A minibinder against a DDE-type integrase/transposase/recombinase

A lysine stands among the leucines of one target helix, a positive charge on an otherwise greasy surface. The target is a DDE-type integrase/transposase/recombinase from Pseudomonadota, possibly just one domain of it. All structures and changes in binding described here were computed, and none was measured.

Target sequence: DTHILHTIIIHSTTNLPLGRPYLSCAIDVHTRAIVGYYISMLPPSATTTLALLKNMLLRPSQNLPGGIPSLIVPDNGVEFKNTALSHICNHLKITIQPAQNRNPDNKPHIERFFGTLT

Starting binder sequence: QLTITVEVFERNGERWVRVTPEDPDLPPQEVPVPAEGEPVTLNIGGVEITLILVRGYLVVFLEDGDNVDAAVRRLPPQ

A model of the two together, with the target as the first chain:
């Protein structure tokens, strides 16, 4: 099975001296293209990764088919683990490099019930 | 915090999505399942909901300020 691995590095930075806002970029390692970005007044978190994934899915390209990466490597070891992110990555076959810190954060809850009604 | 239920159903041979908030004061919203590359955005109670069809998966994002949540489910083939 031959495939090209689409590795995305998430790089987050801030505009000092104010320390805000934070700019997070999803960068395709192979092409060096920015495939998503997200600006927030809050420090990067698993929410940042979800927002970047949304941006990638909205902008599919030949270099990122369906907007779906194969591997996400968070910058600086920031904890990006949460239930929603893990669930999406599992279904879409996206691997996230594990974070060094394992402190889950509080998050909104989605309860889902999928069905076909006629 | 917003809790929703997402249902996929058929109406006249067309697939639809119904998004139903747990809050009884917020009415459900129904839209056709989006085509690939044509995402749909809804607003329910101030929460932005984005529906994306990608490779047979319906992906749903919820955004409430800086809070982002998401869900995904494979749709049956037609």
């Amino acid at each position: 099975d031959t495939h090209i691995l689409h590795t995305i590095i998430i790089h987050s930075t801030t505009n000092l001296p104010l320390g805000r806002p934070y700019l997070s970029c999803a960068i395709d390692v192979h092409t060096r293209a920015i495939v998503g970005y997200y600006i927030s007044m809050l420090p990067p978190s698993a929410t940042t990764t979800l927002a970047l994934l949304k941006n990638m899915l909205l902008r599919p390209s030949q270099n990122l088919p369906g907007g779906i990466p194969s591997l996400i490597v968070p910058d600086n070891g920031v904890e990006f683990k949460n239930t929603a992110l893990s669930h999406i990555c599992n279904h879409l076959k996206i691997t996230i490099q594990p974070a060094q810190n394992r402190n889950p954060d509080n998050k909104p809850h989605i309860e889902r019930f999928f069905g076909t009604l006629t | 915090q917003l809790t929703i239920t997402v249902e996929v159903f058929e109406r006249n041979g067309e697939r639809w999505v119904r998004v139903t908030p747990e809050d009884p004061d917020l009415p459900p919203q129904e839209v056709p399942v989006p085509a690939e590359g044509e995402p749909v955005t809804l607003n329910i109670g101030g929460v932005e909901i984005t529906l994306i069809l990608v490779r047979g998966y319906l992906v749903v994002f919820l955004e409430d300020g800086d809070n982002v949540d998401a869900a995904v489910r494979r749709l049956p083939p037609q």

That lysine is K54, and its neighbours on the target are L50, L53, L57 and L58. The 78-residue starting binder laid its fifth and sixth strands against this helix, while its seventh strand reached target H87, I88 and H91. Each mutant was built on the running best and compared with it. Mutations always refer to the binder.

The first mutant combined F61→M, V68→M and D69→P. In the sixth strand, F61 had rested on target L50, K54 and L57; in the seventh, V68 had touched target T47 and L50, and D69 target P108. By the model, this mutant was far less likely to bind, and it had no reliable placement. Losing a rigid ring could have loosened the packing, but proline, which lacks a backbone NH, could equally have disturbed the strand.

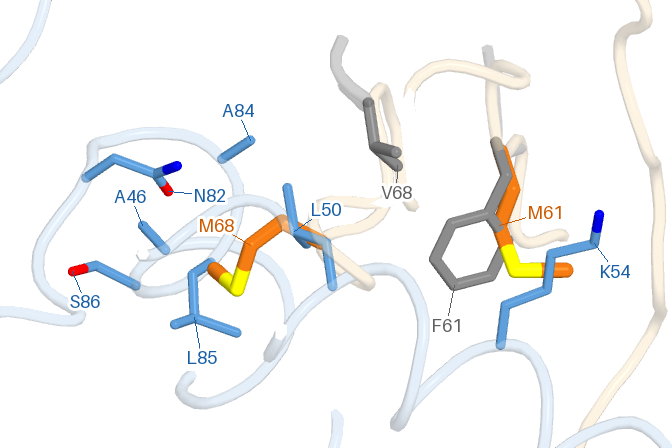
V68→M and F61→M laid onto the earlier pose near target L50, K54 and A84, with old side chains gray, new ones orange and target residues blue. Dashes in these pictures mark polar contacts in a single prediction; the discussion ignores those that don't recur across predictions.

D69→N, V72→I and R73→L all fell in the seventh strand. D69 had touched target P108, V72 had met target H87, I88 and H91, and R73 had no lasting partner. Predicted binding was weaker. The binder sat differently, with N69 hydrogen-bonded to the backbone of target H11, I72 against target I88, H91 and L92, and L73 against target H6 and I8. The new leucine may have favoured a competing hydrophobic patch.

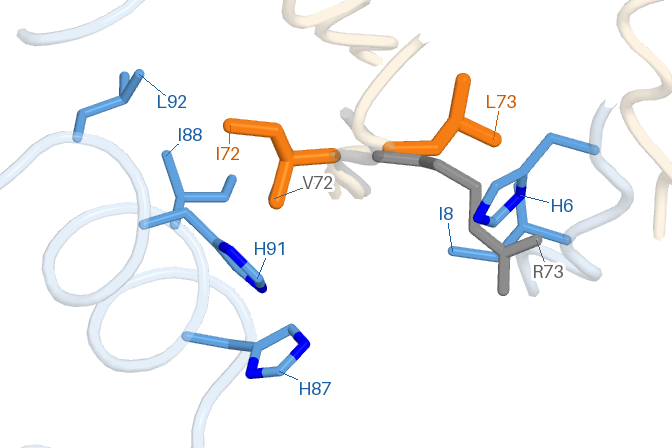
V72→I and R73→L with target H6, I8, I88, H91 and L92, the old binder laid onto the new pose.

Next came E48→L, R55→K and F61→L. Fifth-strand E48 had formed a salt bridge with target K54, beside F61. R55, in a loop, had leaned on target I68 and hydrogen-bonded to the backbone of target P65. The combination was predicted to be severely damaging, leaving no trustworthy pose. Removing an acid and a ring together plausibly deprived the lysine of partners for both its charged tip and its hydrocarbon stem.

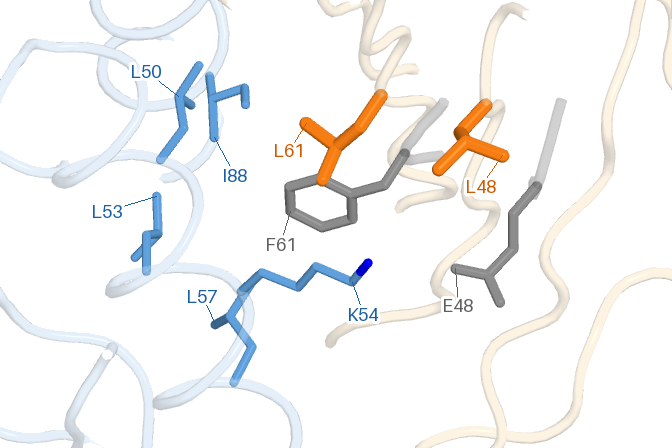
F61→L and E48→L with target L50, L53, K54, L57 and I88.

R55→Y with F61→L again altered the loop residue beside target I68 and the ring on the leucine-rich helix, this time sparing E48. Binding was predicted to diminish sharply, and the model could not settle the complex. Keeping the acid was therefore not enough. Leucine may cover the helix less well than phenylalanine, although the tyrosine could also have been responsible.

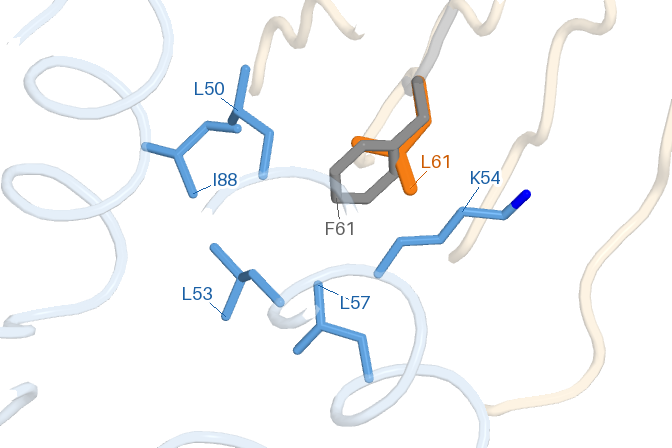
F61→L laid onto the earlier pose beside target L50, L53, K54 and L57.

E10→Q was made alone, in the first strand, where E10 had shared a backbone hydrogen bond with target L117. It was predicted to be tolerated, with no clear gain, so the running best stood. Q10 kept no persistent contact, suggesting that this pairing contributed little.

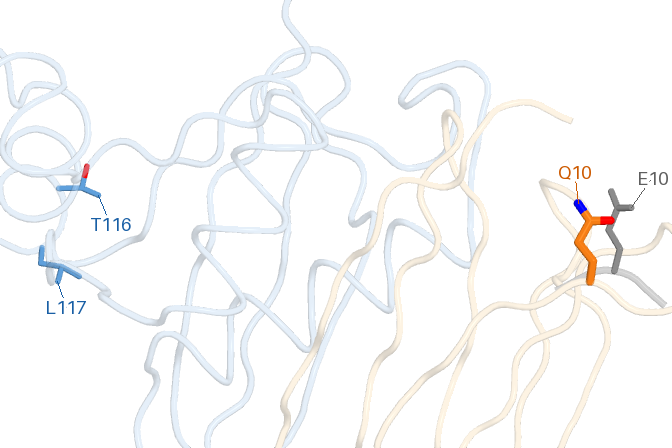
E10→Q near target T116 and L117.

Another mutant joined E7→D, R55→L and F61→N. First-strand E7 had only grazed target L117, while R55 had met target P65 and I68, and F61 had covered the helix. The model made this one much less likely to bind and gave it no dependable position. A small polar amide is a poor match for leucines, so N61 was a reasonable suspect.

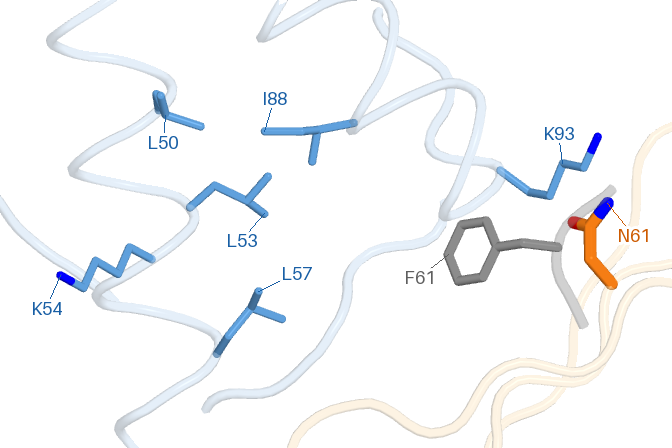
F61→N with target L50, L53, K54, L57 and I88.

L58→K and D69→E changed a sixth-strand binder leucine with no regular target contact and the aspartate beside target P108. Predicted binding fell steeply, and no convincing pose emerged. The contacts do not explain this, though the leucine may have supported the binder's own core.

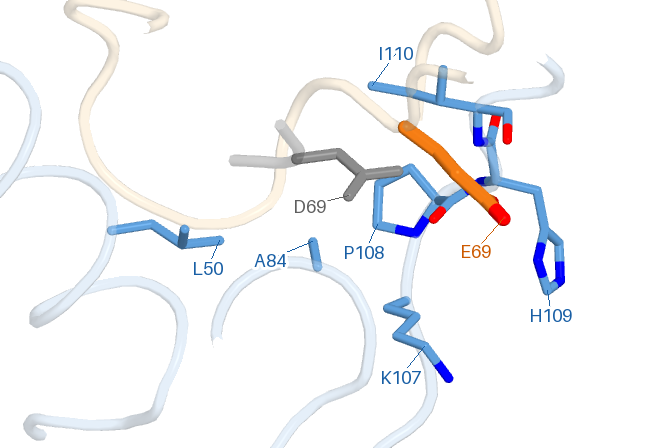
D69→E laid onto the earlier pose near target K107, P108, H109 and I110.

P39→W and F61→D replaced a loop proline that lay on target L58 and the ring that lay on target L50, K54 and L57. The pair was predicted to be highly damaging, and the binder's placement became uncertain. Aspartate might seem to suit a nearby lysine, but burying it among leucines would be costly. The bulky tryptophan could also have interfered.

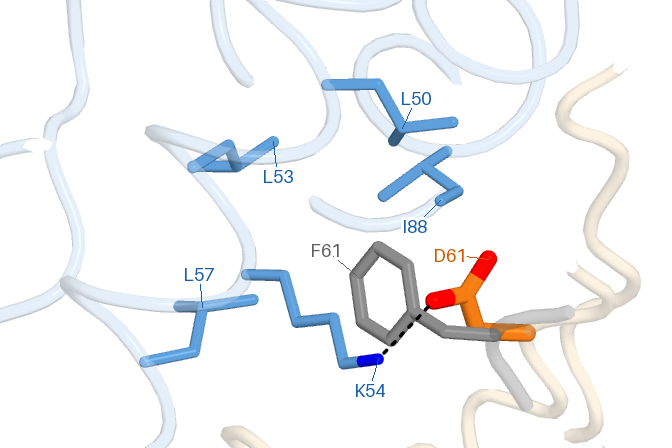
F61→D with target L50, L53, K54, L57 and I88.

R55→A, F61→Y and V72→F touched three patches, around target I68, K54 and I88 respectively. This mutant was predicted to bind more weakly. In a shifted pose, A55 met target Y37, Y61 met target I27, and F72 met target S12, T13, T14 and L23. The first strand gained contacts with target R112 and T116, but binder E48 and T50 left K54, and P39 left target L58. The new contacts apparently did not make up for leaving the helix.

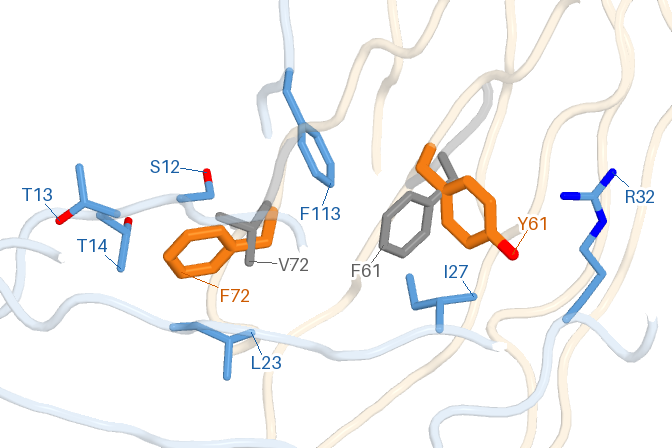
V72→F and F61→Y with target S12, T13, T14, L23 and I27, the old binder laid onto the new pose.

A71→F enlarged a seventh-strand residue that had touched target I110. It was predicted to boost binding and became the running best. F71 itself had no stable target contact, but the pose shifted and binder R55 now hydrogen-bonded to the backbone of target L92. Binder V54, D66 and A70 lost their contacts with target G66, S40 and I88, respectively. The ring probably acted indirectly, by changing how the binder sat.

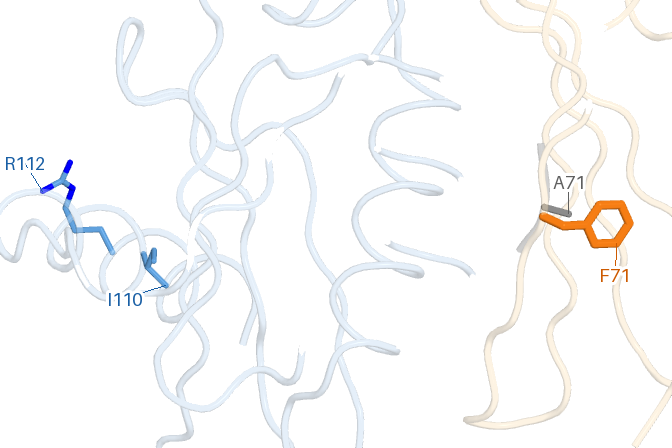
A71→F near target I110 and R112.

On that background, R55→M replaced the arginine that lay on target I68 and bonded to the backbone of L92. Predicted binding was essentially unchanged, and arginine was retained. M55 still covered I68 without the hydrogen bond, and binder A70 regained target I88. A long nonpolar stem seemed sufficient here, though that need not have held in the earlier pose.

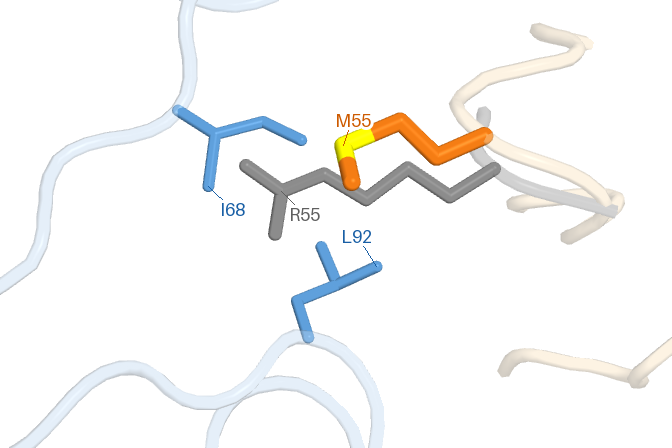
R55→M with target I68 and L92.

E7→N and V8→I, at first-strand positions now without steady target contacts, came with V72→I, whose valine touched target H87, I88 and H91. The mutant was predicted to bind more tightly, and all three mutations were carried forward. N7 and I8 remained unengaged, while I72 met target I88, H91 and L92. Its extra carbon may have filled that patch better. However, V72→I had also appeared in the second mutant, with different companions and weaker predicted binding, and it was never tested alone.

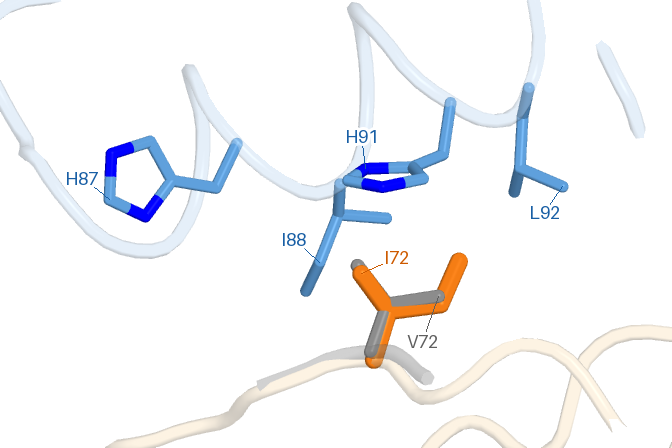
V72→I with target H87, I88, H91 and L92.

T50→K and V68→N replaced the fifth-strand threonine against target K54 and the valine against target L50. Together they were predicted to diminish binding. K50 lay on target L58, N68 hydrogen-bonded to target Y38, and the salt bridge from binder E48 to K54 disappeared. The added positive charge may have competed for that acid, while asparagine offered less hydrophobic cover than valine.

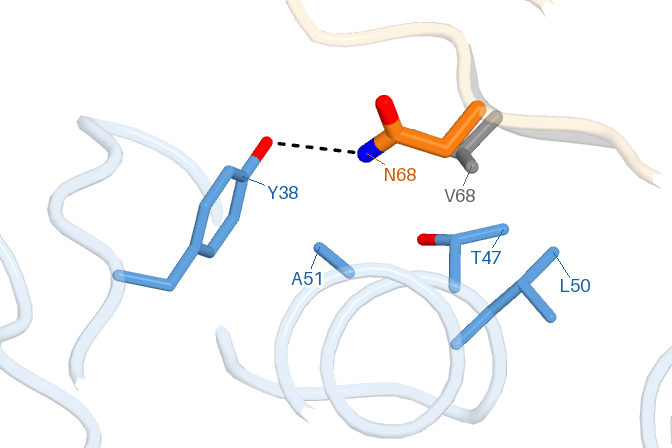
V68→N with target Y38, T47, L50 and A51.

I49→V and D66→S altered a fifth-strand residue with no lasting target contact and a loop aspartate resting on target L42. The pair was predicted to be advantageous and entered the running best. V49 still made no steady contact, but the backbone of S66 hydrogen-bonded to target Y38, and binder P39 gained target S61. A smaller, neutral residue may have let the loop settle, though the mutations were not separated.

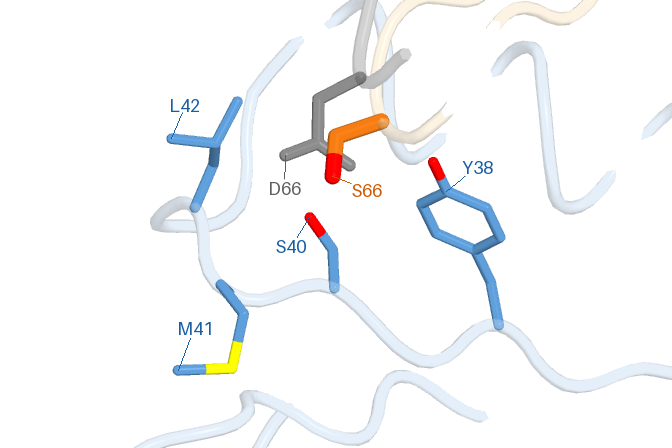
D66→S with target Y38, S40, M41 and L42.

Y57→P and E63→I both lay in the sixth strand. Y57 had rested on target H91 and L92, and E63 had formed a salt bridge with target K54. This mutant was far less likely to bind, by the model, and lacked a credible pose. Lost ring packing, lost charge pairing and a strand distorted by proline were all possible causes.

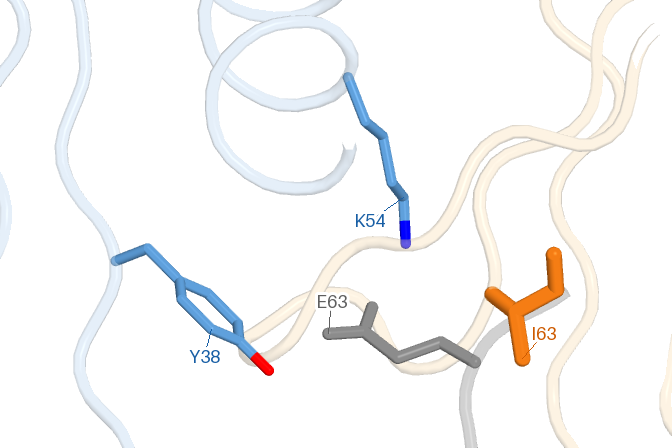
E63→I laid onto the earlier pose near target Y38 and K54.

W16→R and L53→P changed residues in the second and fifth strands, neither in sustained contact with the target. They were predicted to be tolerated but were not kept. Neither new residue engaged the target, which may explain the indifference, although such substitutions could still cost folding stability.

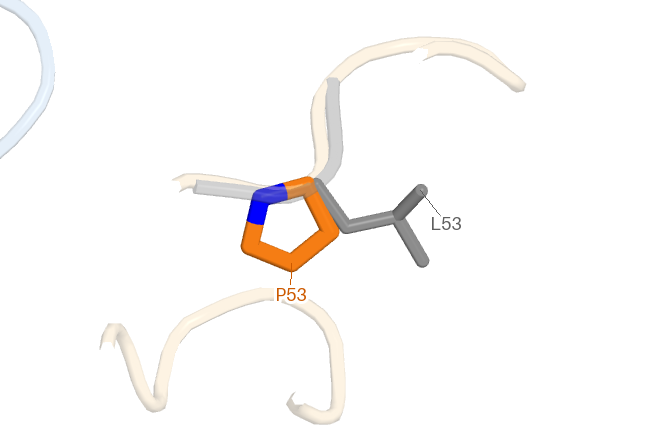
L53→P, with no target residue close enough to be drawn.

E22→K reversed the charge of a loop residue that had no regular target partner. Predicted binding stayed about level, and the running best was unchanged. K22 found no partner either, so it was presumably too distant to matter.

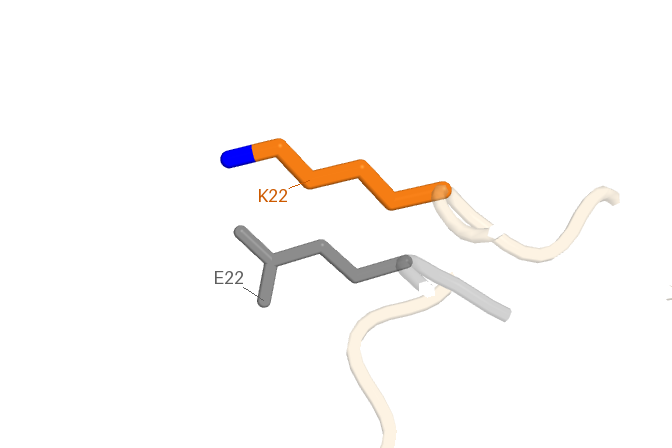
E22→K, with no target residue near enough to show.

The best design overall carried E7→N, V8→I, I49→V, D66→S, A71→F and V72→I. It was far more likely to bind than the starting design, by the model, and its interface was predicted with confidence.

Final binder sequence: QLTITVNIFERNGERWVRVTPEDPDLPPQEVPVPAEGEPVTLNIGGVEVTLILVRGYLVVFLEDGSNVDAFIRRLPPQ

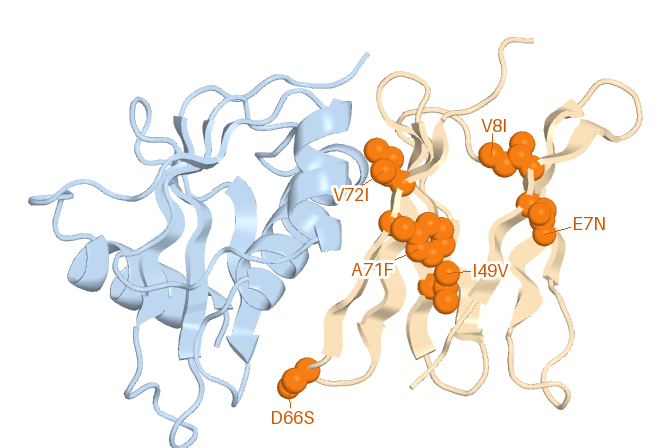
The whole final complex, with the target pale blue, the binder pale orange and side chains that differ from the start as orange spheres.

The predictions favour a binder that answers target K54 with acids at positions 48 and 63 and covers the surrounding leucines. Binder F61 lay across L50, L53, K54 and L57, and every mutant replacing it fared worse, though always with other mutations present. Binder P39, T50 and I52 covered target L58, while a compact hydrophobic residue at 68 suited target Y38, T47, L50 and A51.

Around target I68, H87, I88, H91 and L92, the favoured side chains were binder V54, Y57, I72 and a long residue at 55, either arginine or methionine. Phenylalanine at 71 was favoured without steady contact of its own, and serine at 66 alongside valine at 49. With the caution due to combined mutations, the predictions argue against polar residues on the leucine patch, added positive charge beside K54, loss of its acidic partners, and proline at strand positions that face the target.